Designing a nanobody against YozA

One glutamine in a helix of YozA, a protein from Chloroflexota, met four consecutive residues of the starting nanobody's CDR3 loop. Around it lay a mostly helical site that mixed greasy side chains with acidic ones. Every structure and binding outcome here came from prediction, and none from measurement.

The target sequence: MMVKEEVNPNLSFEDAERMATTFKGLADPTRLKILAVLLQGDACVSELAERVQISQSAVSHQLRLLRHLRFVSARREGQQIIYHIDDEHIEDLFMQAYAHGKHMESVAEER

The starting nanobody: DVQLVESGGGLVQPGGSLRLSCAASESSFRIYLMAWYRQGPGEQRELVAVITSSGNSKYADSVKGRFTISRDNAKNMVYLLMSNLRPEDTAVYYCNRFLYTPWGQGTQVTVSS

Predicted complex (target, then binder):
């Protein structure tokens, strides 16, 4: 017995909600700066705090959010916790968002 | 820390081709976004191309269709194949992690008849 596959011509509410959660997770300048550092290499909290120029407690808070969304993961190396990118799609999203931002900068300068 | 060494620059006539190479040392962490930048005489450094760890890429409008960025993750290599070169492509070319500082020495490309 063959079941005919139903085509849904619309984005489901559940898929739209998941997409919205992903974009909300990225929609913060401090979180994007943390992700930028992690896209250059793995790092611990103190290293992230230094490079982003915020407190370690602020970094830890942001990392908890990013881990919950599964954008980043942690591993233990001795007494340190090392964070790294865990979702390959973050590379593409970051690259595209950066490129779009530079395009908008160019348009504004033409005025 | 990761060391990056650019090579493959040189003097070429307009219309010519060059392949730049970037060798990255082994590291204990993954590098996700890699890029080529260039700086011409009296100009600001500009992004030429960027590539993800899976091989997706974006290019500056000025080089699109003429340049190809690629990478070999197994060999820790990033490449820039430059075709149909023009005098305005004359610059020092830099390989780096995307948005990372500091910069290496770069490799000079000169396009001149």
């Amino acid at each position: 017995m063959m079941v005919k596959e139903e085509v849904n011509p619309n984005l489901s509410f559940e898929d739209a909600e998941r997409m919205a959660t992903t974009f909300k997770g990225l929609a913060d300048p401090t979180r994007l700066k943390i992700l930028a550092v992690l896209l250059q290499g793995d790092a611990c909290v103190s290293e992230l705090a230094e490079r982003v120029q915020i407190s370690q407690s602020a970094v830890s808070h942001q990392l908890r959010l990013l881990r919950h969304l599964r954008f980043v993961s942690a591993r233990r190396e001795g007494q340190q916790i090392i964070y790294h990118i865990d979702d390959e799609h973050i590379e593409d999203l970051f690259m595209q968002a950066y490129a779009h931002g530079k395009h908008m900068e160019s348009v504004a300068e033409e005025r | 820390d990761v060391q990056l060494v650019e090579s493959g620059g040189g003097l070429v006539q307009p219309g010519g081709s060059l392949r730049l190479s970037c060798a990255a040392s082994e590291s204990s962490f993954r590098i996700y976004l890699m890029a080529w930048y260039r700086q011409g005489p009296g100009e600001q450094r500009e992004l030429v191309a960027v590539i993800t760890s899976s091989g997706n890429s974006k290019y500056a409008d000025s080089v699109k269709g003429r340049f190809t960025i690629s990478r070999d993750n197994a060999k820790n290599m990033v490449y820039l194949l430059m075709s149909n070169l023009r005098p305005e492509d004359t610059a020092v070319y830099y390989c780096n992690r995307f948005l990372y500082t500091p910069w290496g020495q770069g490799t000079q490309v000169t396009v001149s008849s």

Residues are numbered sequentially along each chain, without an antibody numbering scheme. The glutamine was the target's Q40. The binder's CDR1 lay against the target's L39, G41, D42, I85 and E91, while CDR2 followed the helical stretch from E91 to A99. A script chose the swaps, all in the binder, and each design was compared with the baseline, meaning the best design up to that point.

Design 1. The binder was altered by F29L and V50I. In CDR1, F29 had rested against the target's G41 and D42, and in CDR2, V50 had touched the target's M95. The predicted grip was greatly loosened. The variant could not be placed on the target with confidence, so there were no new contacts to read. Both swaps kept hydrophobic character while changing shape, but the loss could not be assigned to either alone.

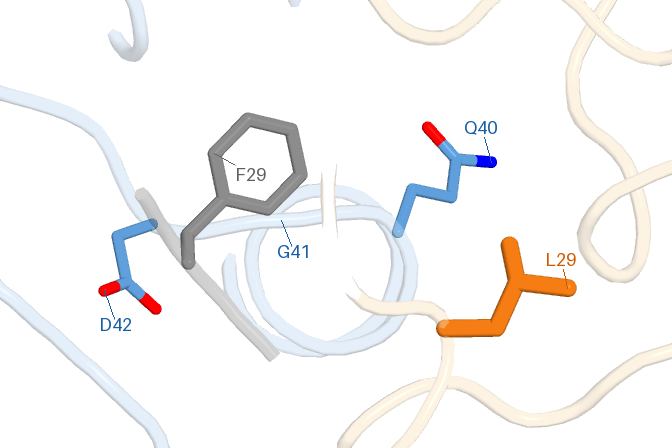
F29L near Q40, G41 and D42, with the variant laid onto the earlier design's pose, the old side chain in gray, the new one in orange and target residues in blue. Each close-up shows one of several predicted models, with close polar atoms joined by dashes; some don't hold up in repeat predictions, and the text doesn't count them.

Design 2. R97K changed a CDR3 arginine that lay against the target's Q40 and hydrogen-bonded to its backbone. The variant showed much poorer predicted binding, with no dependable pose. Lysine keeps the positive charge but is shorter and lacks arginine's flat guanidinium group, so reach and hydrogen-bond geometry probably mattered more than charge alone.

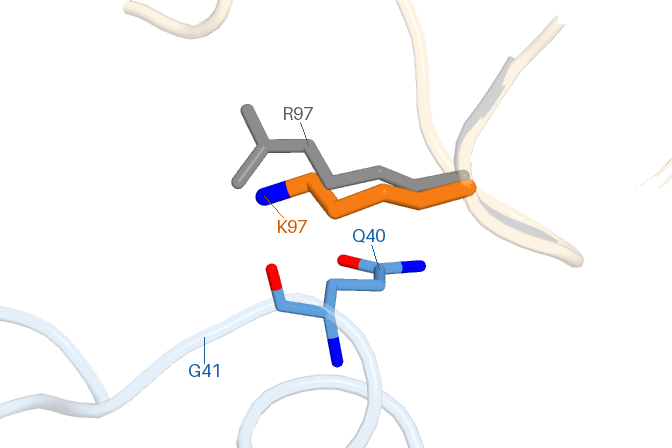
R97K beside the target's Q40 and G41, with the variant laid onto the earlier design's pose.

Design 3. Y100S replaced the CDR3 tyrosine that leaned on the target's Q40 and R51. The computed verdict was detrimental, and the binder's position became uncertain. Serine retains a hydroxyl but none of the ring, which may have offered a useful flat surface to those long polar side chains.

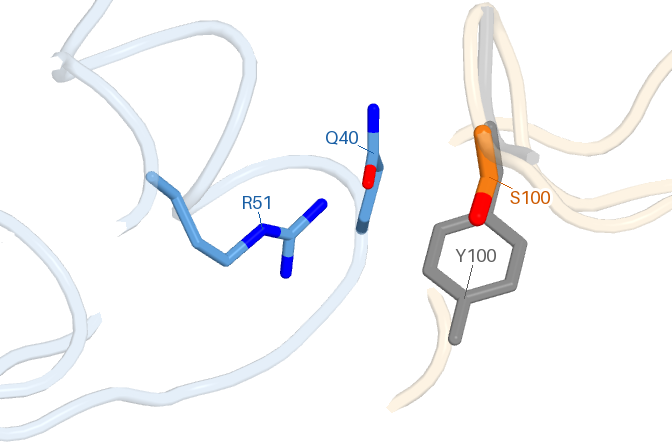
Y100S with the target's Q40 and R51.

Design 4. K58V shortened a CDR2 lysine that lay across the target's M95, Q96 and A99. The calculations indicated that it favored complex formation, and it became the baseline. V58 touched M95 and A99 but no longer Q96. A compact, uncharged side chain plausibly suited that greasy patch better than a flexible, charged one. CDR1 shifted too. The binder's L33 gained a backbone hydrogen bond with the target's L39 and left E91, F29 left D42, and Y32 lost its hydrogen bond to the backbone of I85.

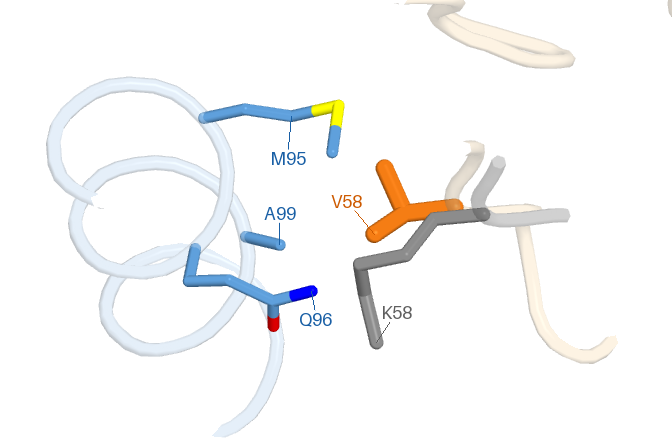
K58V with the target's M95, Q96 and A99.

Design 5. T52I and Y100I came together. The binder's T52 had nestled among the target's E91, D92 and M95, while Y100 had covered Q40 and R51. Following these swaps, predicted binding was sharply reduced, and no reliable arrangement emerged. Isoleucine at 52 would put a larger, nonpolar group beside acidic residues, and at 100 it removed the ring. Either or both could have been responsible.

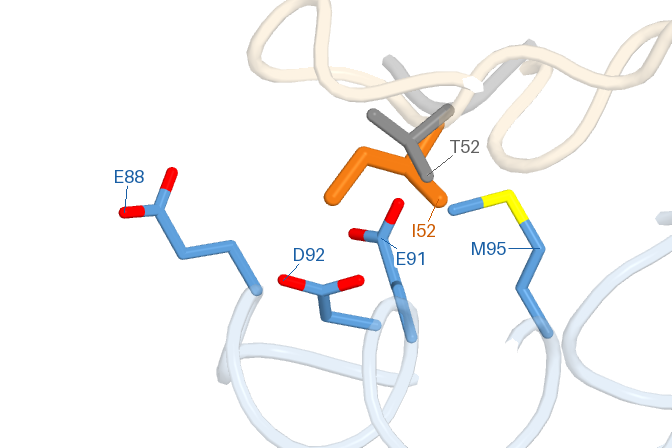
T52I among the target's E88, E91, D92 and M95.

Design 6. N56F and Y100Q replaced a CDR2 asparagine that hydrogen-bonded to the target's D92 and, again, the tyrosine on Q40 and R51. All told, the variant was predicted to bind far more weakly, and its placement was unresolved. Phenylalanine cannot supply asparagine's hydrogen bond, and glutamine has no aromatic face, but their separate costs remained unknown.

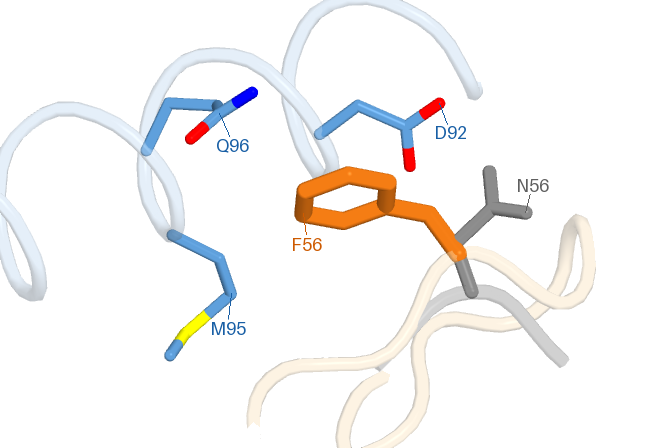
N56F near the target's D92, M95 and Q96.

Design 7. L33A trimmed a CDR1 leucine that touched the target's L39 and shared a backbone hydrogen bond with it. The modelled grip was greatly weakened, leaving no trustworthy pose. Alanine can make the same backbone bond, so the likelier problem was the missing bulk, which may have filled space between the partners or supported the loop.

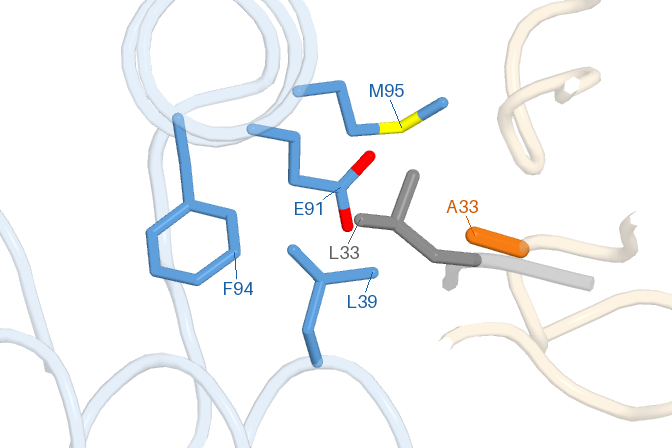
L33A with the target's L39, E91, F94 and M95.

Design 8. L99F enlarged a CDR3 leucine that sat against the target's F94 and Y98 and hydrogen-bonded to Q40 through its own backbone. The variant showed poorer predicted binding. F99 kept all of those contacts, though the backbone bond between the binder's L33 and the target's L39 disappeared. The ring may have fitted less well than leucine and nudged the binder aside, even with aromatic neighbors on offer.

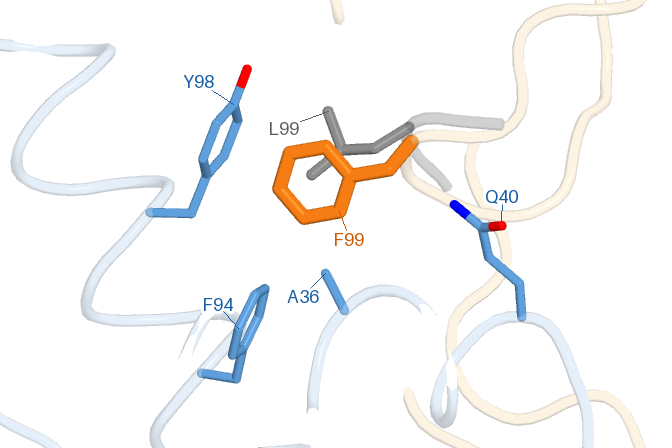
L99F with the target's A36, Q40, F94 and Y98.

Design 9. F29S replaced a phenylalanine that by now touched only the target's G41. The predicted effect was beneficial, and the swap joined K58V in the baseline. S29 reached both G41 and D42, suggesting that a small polar residue suited this acidic loop better than a large hydrophobic one. The binder's L33 also changed partners, losing its packing and backbone bond with L39 and settling against E91 and M95.

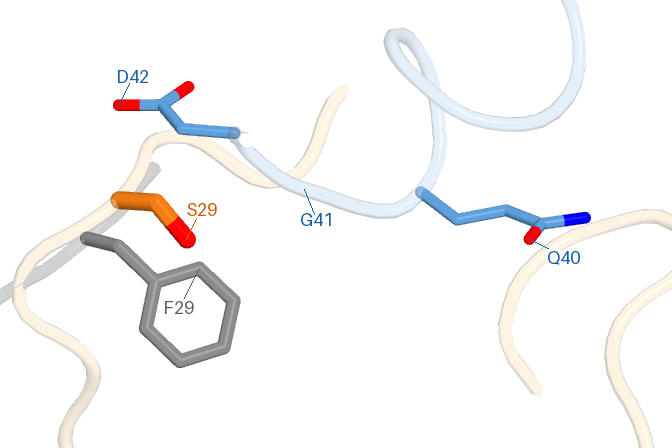
F29S beside the target's Q40, G41 and D42.

Design 10. S57M lengthened a CDR2 serine that only grazed the target's M95. The calculations indicated that it disfavored complex formation. M57 still made only glancing contact. Elsewhere the binder's N56 drew against D92, but Y32 lost its backbone bond with L39, V58 left A99, and Y100 left R51. The longer side chain seemed to disturb the fit without finding a useful surface of its own.

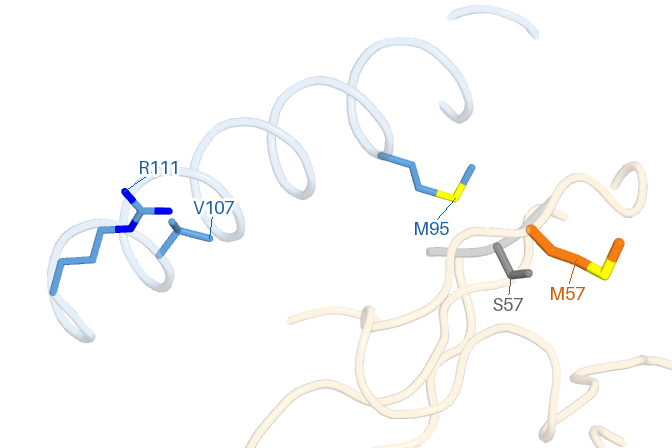
S57M with the target's M95, V107 and R111.

Design 11. S53T added a methyl group to a CDR2 serine that hydrogen-bonded to the target's E91 through both backbone and side chain. Following the swap, predicted binding was essentially unaltered, and the baseline stayed. T53 preserved those bonds and added packing against E91, while the binder's Y100 slipped off R51. Either small hydroxyl residue apparently served the glutamate well enough.

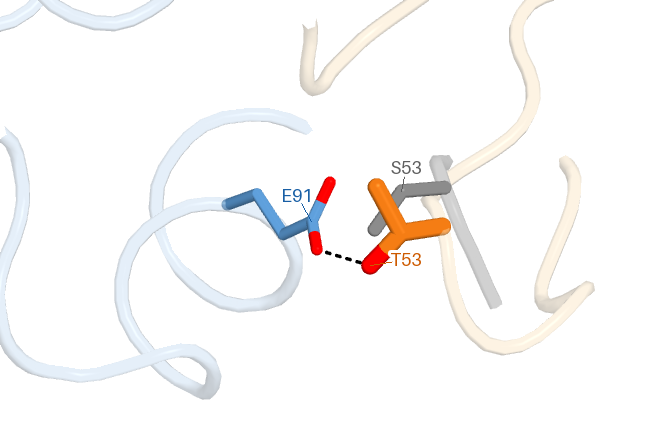
S53T next to the target's E91.

Design 12. G55W and R97E changed a CDR2 glycine with no consistent target contact and the arginine bonded to the backbone of the target's Q40. All told, the variant was expected to bind much more weakly, and no credible pose was found. Glutamate cannot donate arginine's hydrogen bond, and even lysine had been costly there. Still, tryptophan could have strained a turn that relied on glycine, so the blame could not be divided.

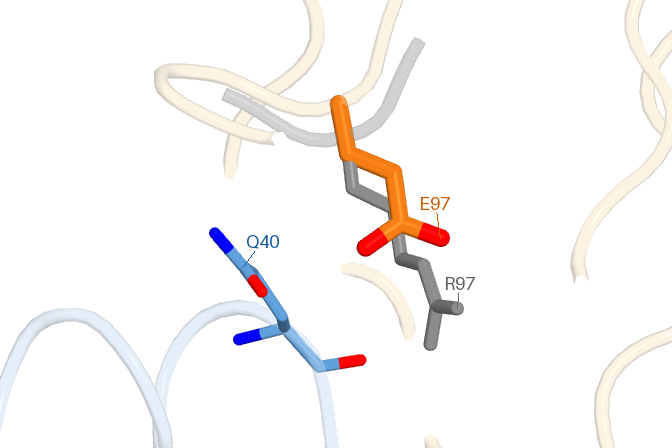
R97E beside the target's Q40.

Design 13. Y32L replaced a CDR1 tyrosine that lay against the target's L39, I85 and E91 and shared a backbone hydrogen bond with L39. The predicted grip was kept about as it was, and the swap was not adopted. L32 touched the same residues without the backbone bond, while the binder's L33 regained contact with L39. Hydrophobic bulk seemed to be enough here, even without a ring or hydroxyl.

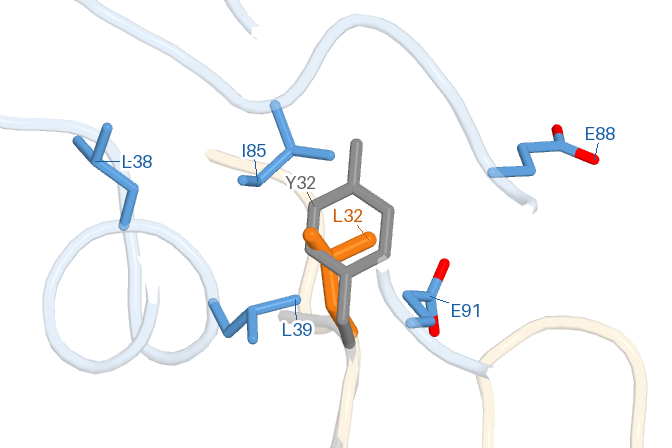
Y32L with the target's L38, L39, I85, E88 and E91.

Design 14. Y32F and S57A each removed a hydroxyl, one from the tyrosine on the target's L39, I85 and E91, the other from the serine brushing M95. The variant showed better predicted binding, and both swaps entered the baseline. F32 kept the tyrosine's contacts, including the backbone bond, and A57 remained at the fringe of M95. These contacts did not explain the gain. Shedding underused polar groups may have helped, but neither swap was tested alone.

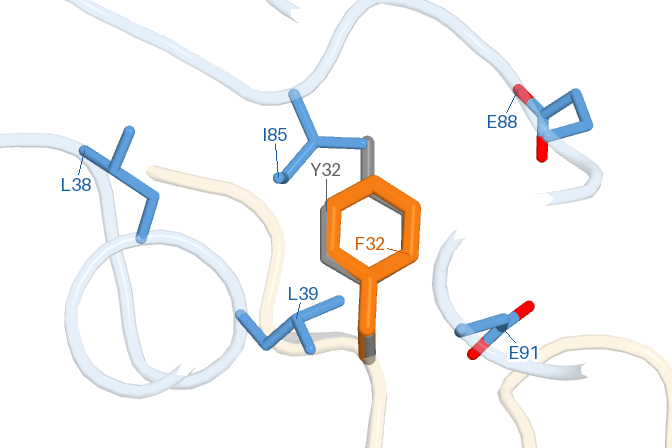
Y32F with the target's L38, L39, I85, E88 and E91.

Design 15. F98L changed a CDR3 phenylalanine that pressed against the target's F94 and Y98 and bonded to Q40 through its own backbone. The modelled effect was detrimental. L98 held on to Q40 and Y98 but lost F94, which the binder's L33 touched instead. Leucine was probably too small to span the aromatic pair as the ring had.

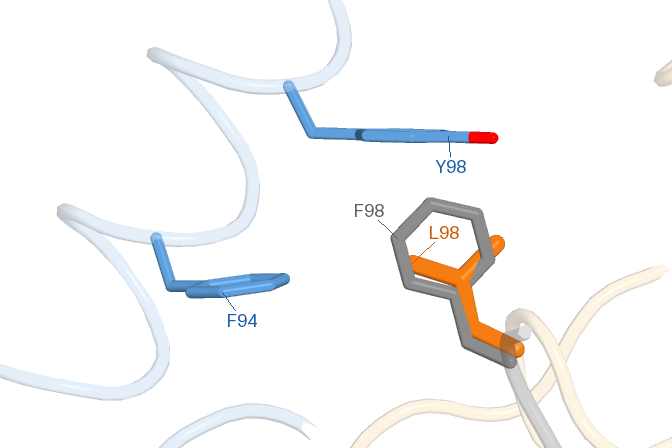
F98L with the target's F94 and Y98.

Design 16. R30L replaced a CDR1 arginine that, in the current baseline, formed a salt bridge with the target's E88. The calculations indicated that it strongly disfavored complex formation. L30 found no lasting partner, and the binder's S29 lost its contacts with G41 and D42, including a hydrogen bond to the D42 backbone. The salt bridge may therefore have held this whole stretch of CDR1 in place.

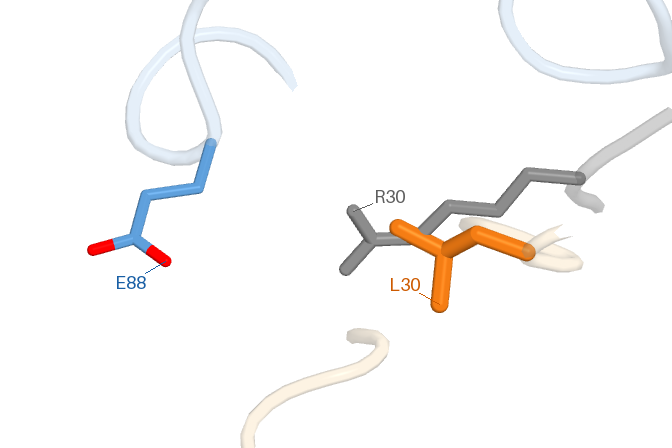
R30L near the target's E88.

Design 17. L99I swapped in an isomer of the leucine that touched the target's F94 and Y98 and made a backbone hydrogen bond to Q40. Following the swap, predicted binding was greatly reduced. I99 still met both aromatic residues, but the bond to Q40 was gone, as was the salt bridge from the binder's R30 to E88. Isoleucine branches closer to the backbone and may have distorted the loop. Together with L99F, this suggested that the position was particular about shape.

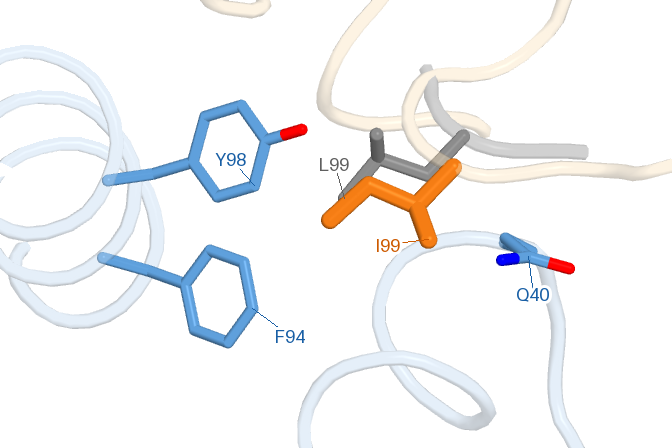
L99I with the target's Q40, F94 and Y98.

The best design overall was design 14, carrying F29S, Y32F, S57A and K58V. It was predicted to bind far better than the starting nanobody, with a confidently modelled interface.

Its sequence: DVQLVESGGGLVQPGGSLRLSCAASESSSRIFLMAWYRQGPGEQRELVAVITSSGNAVYADSVKGRFTISRDNAKNMVYLLMSNLRPEDTAVYYCNRFLYTPWGQGTQVTVSS

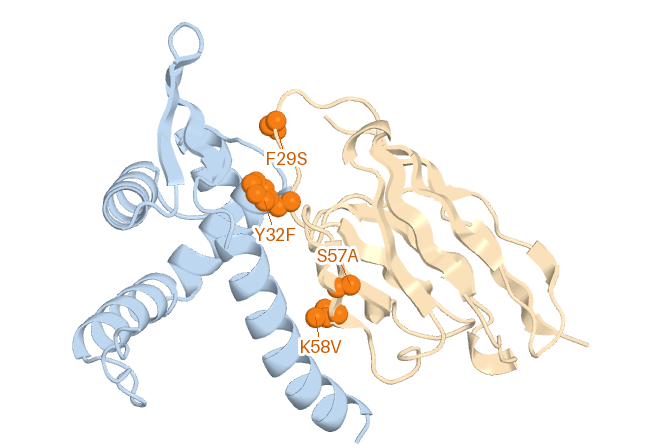
The whole final complex, with the target in pale blue, the binder in pale orange and the side chains that differ from the start as orange spheres.

The predictions favored a CDR3 closely fitted around the target's Q40, F94 and Y98. That meant arginine at binder position 97 to reach the Q40 backbone, phenylalanine at 98 and leucine at 99 against the aromatic pair, and tyrosine at 100 over Q40 and R51. In CDR1 they favored a small polar residue at 29 beside the target's G41 and D42, arginine at 30 for E88, a sizeable hydrophobic residue at 32 against L39 and I85, and leucine's bulk at 33.

In CDR2, the predictions favored compact side chains: serine or threonine at 53 for the target's E91, a small residue at 57, and valine at 58 on M95 and A99. The binder's V50, T52 and N56 kept their contacts along that helix, though none was changed on its own. The swaps to avoid, by these predictions, were those that removed the charge at 30, shrank 33, lengthened 57 or reshaped CDR3, where even conservative replacements were costly.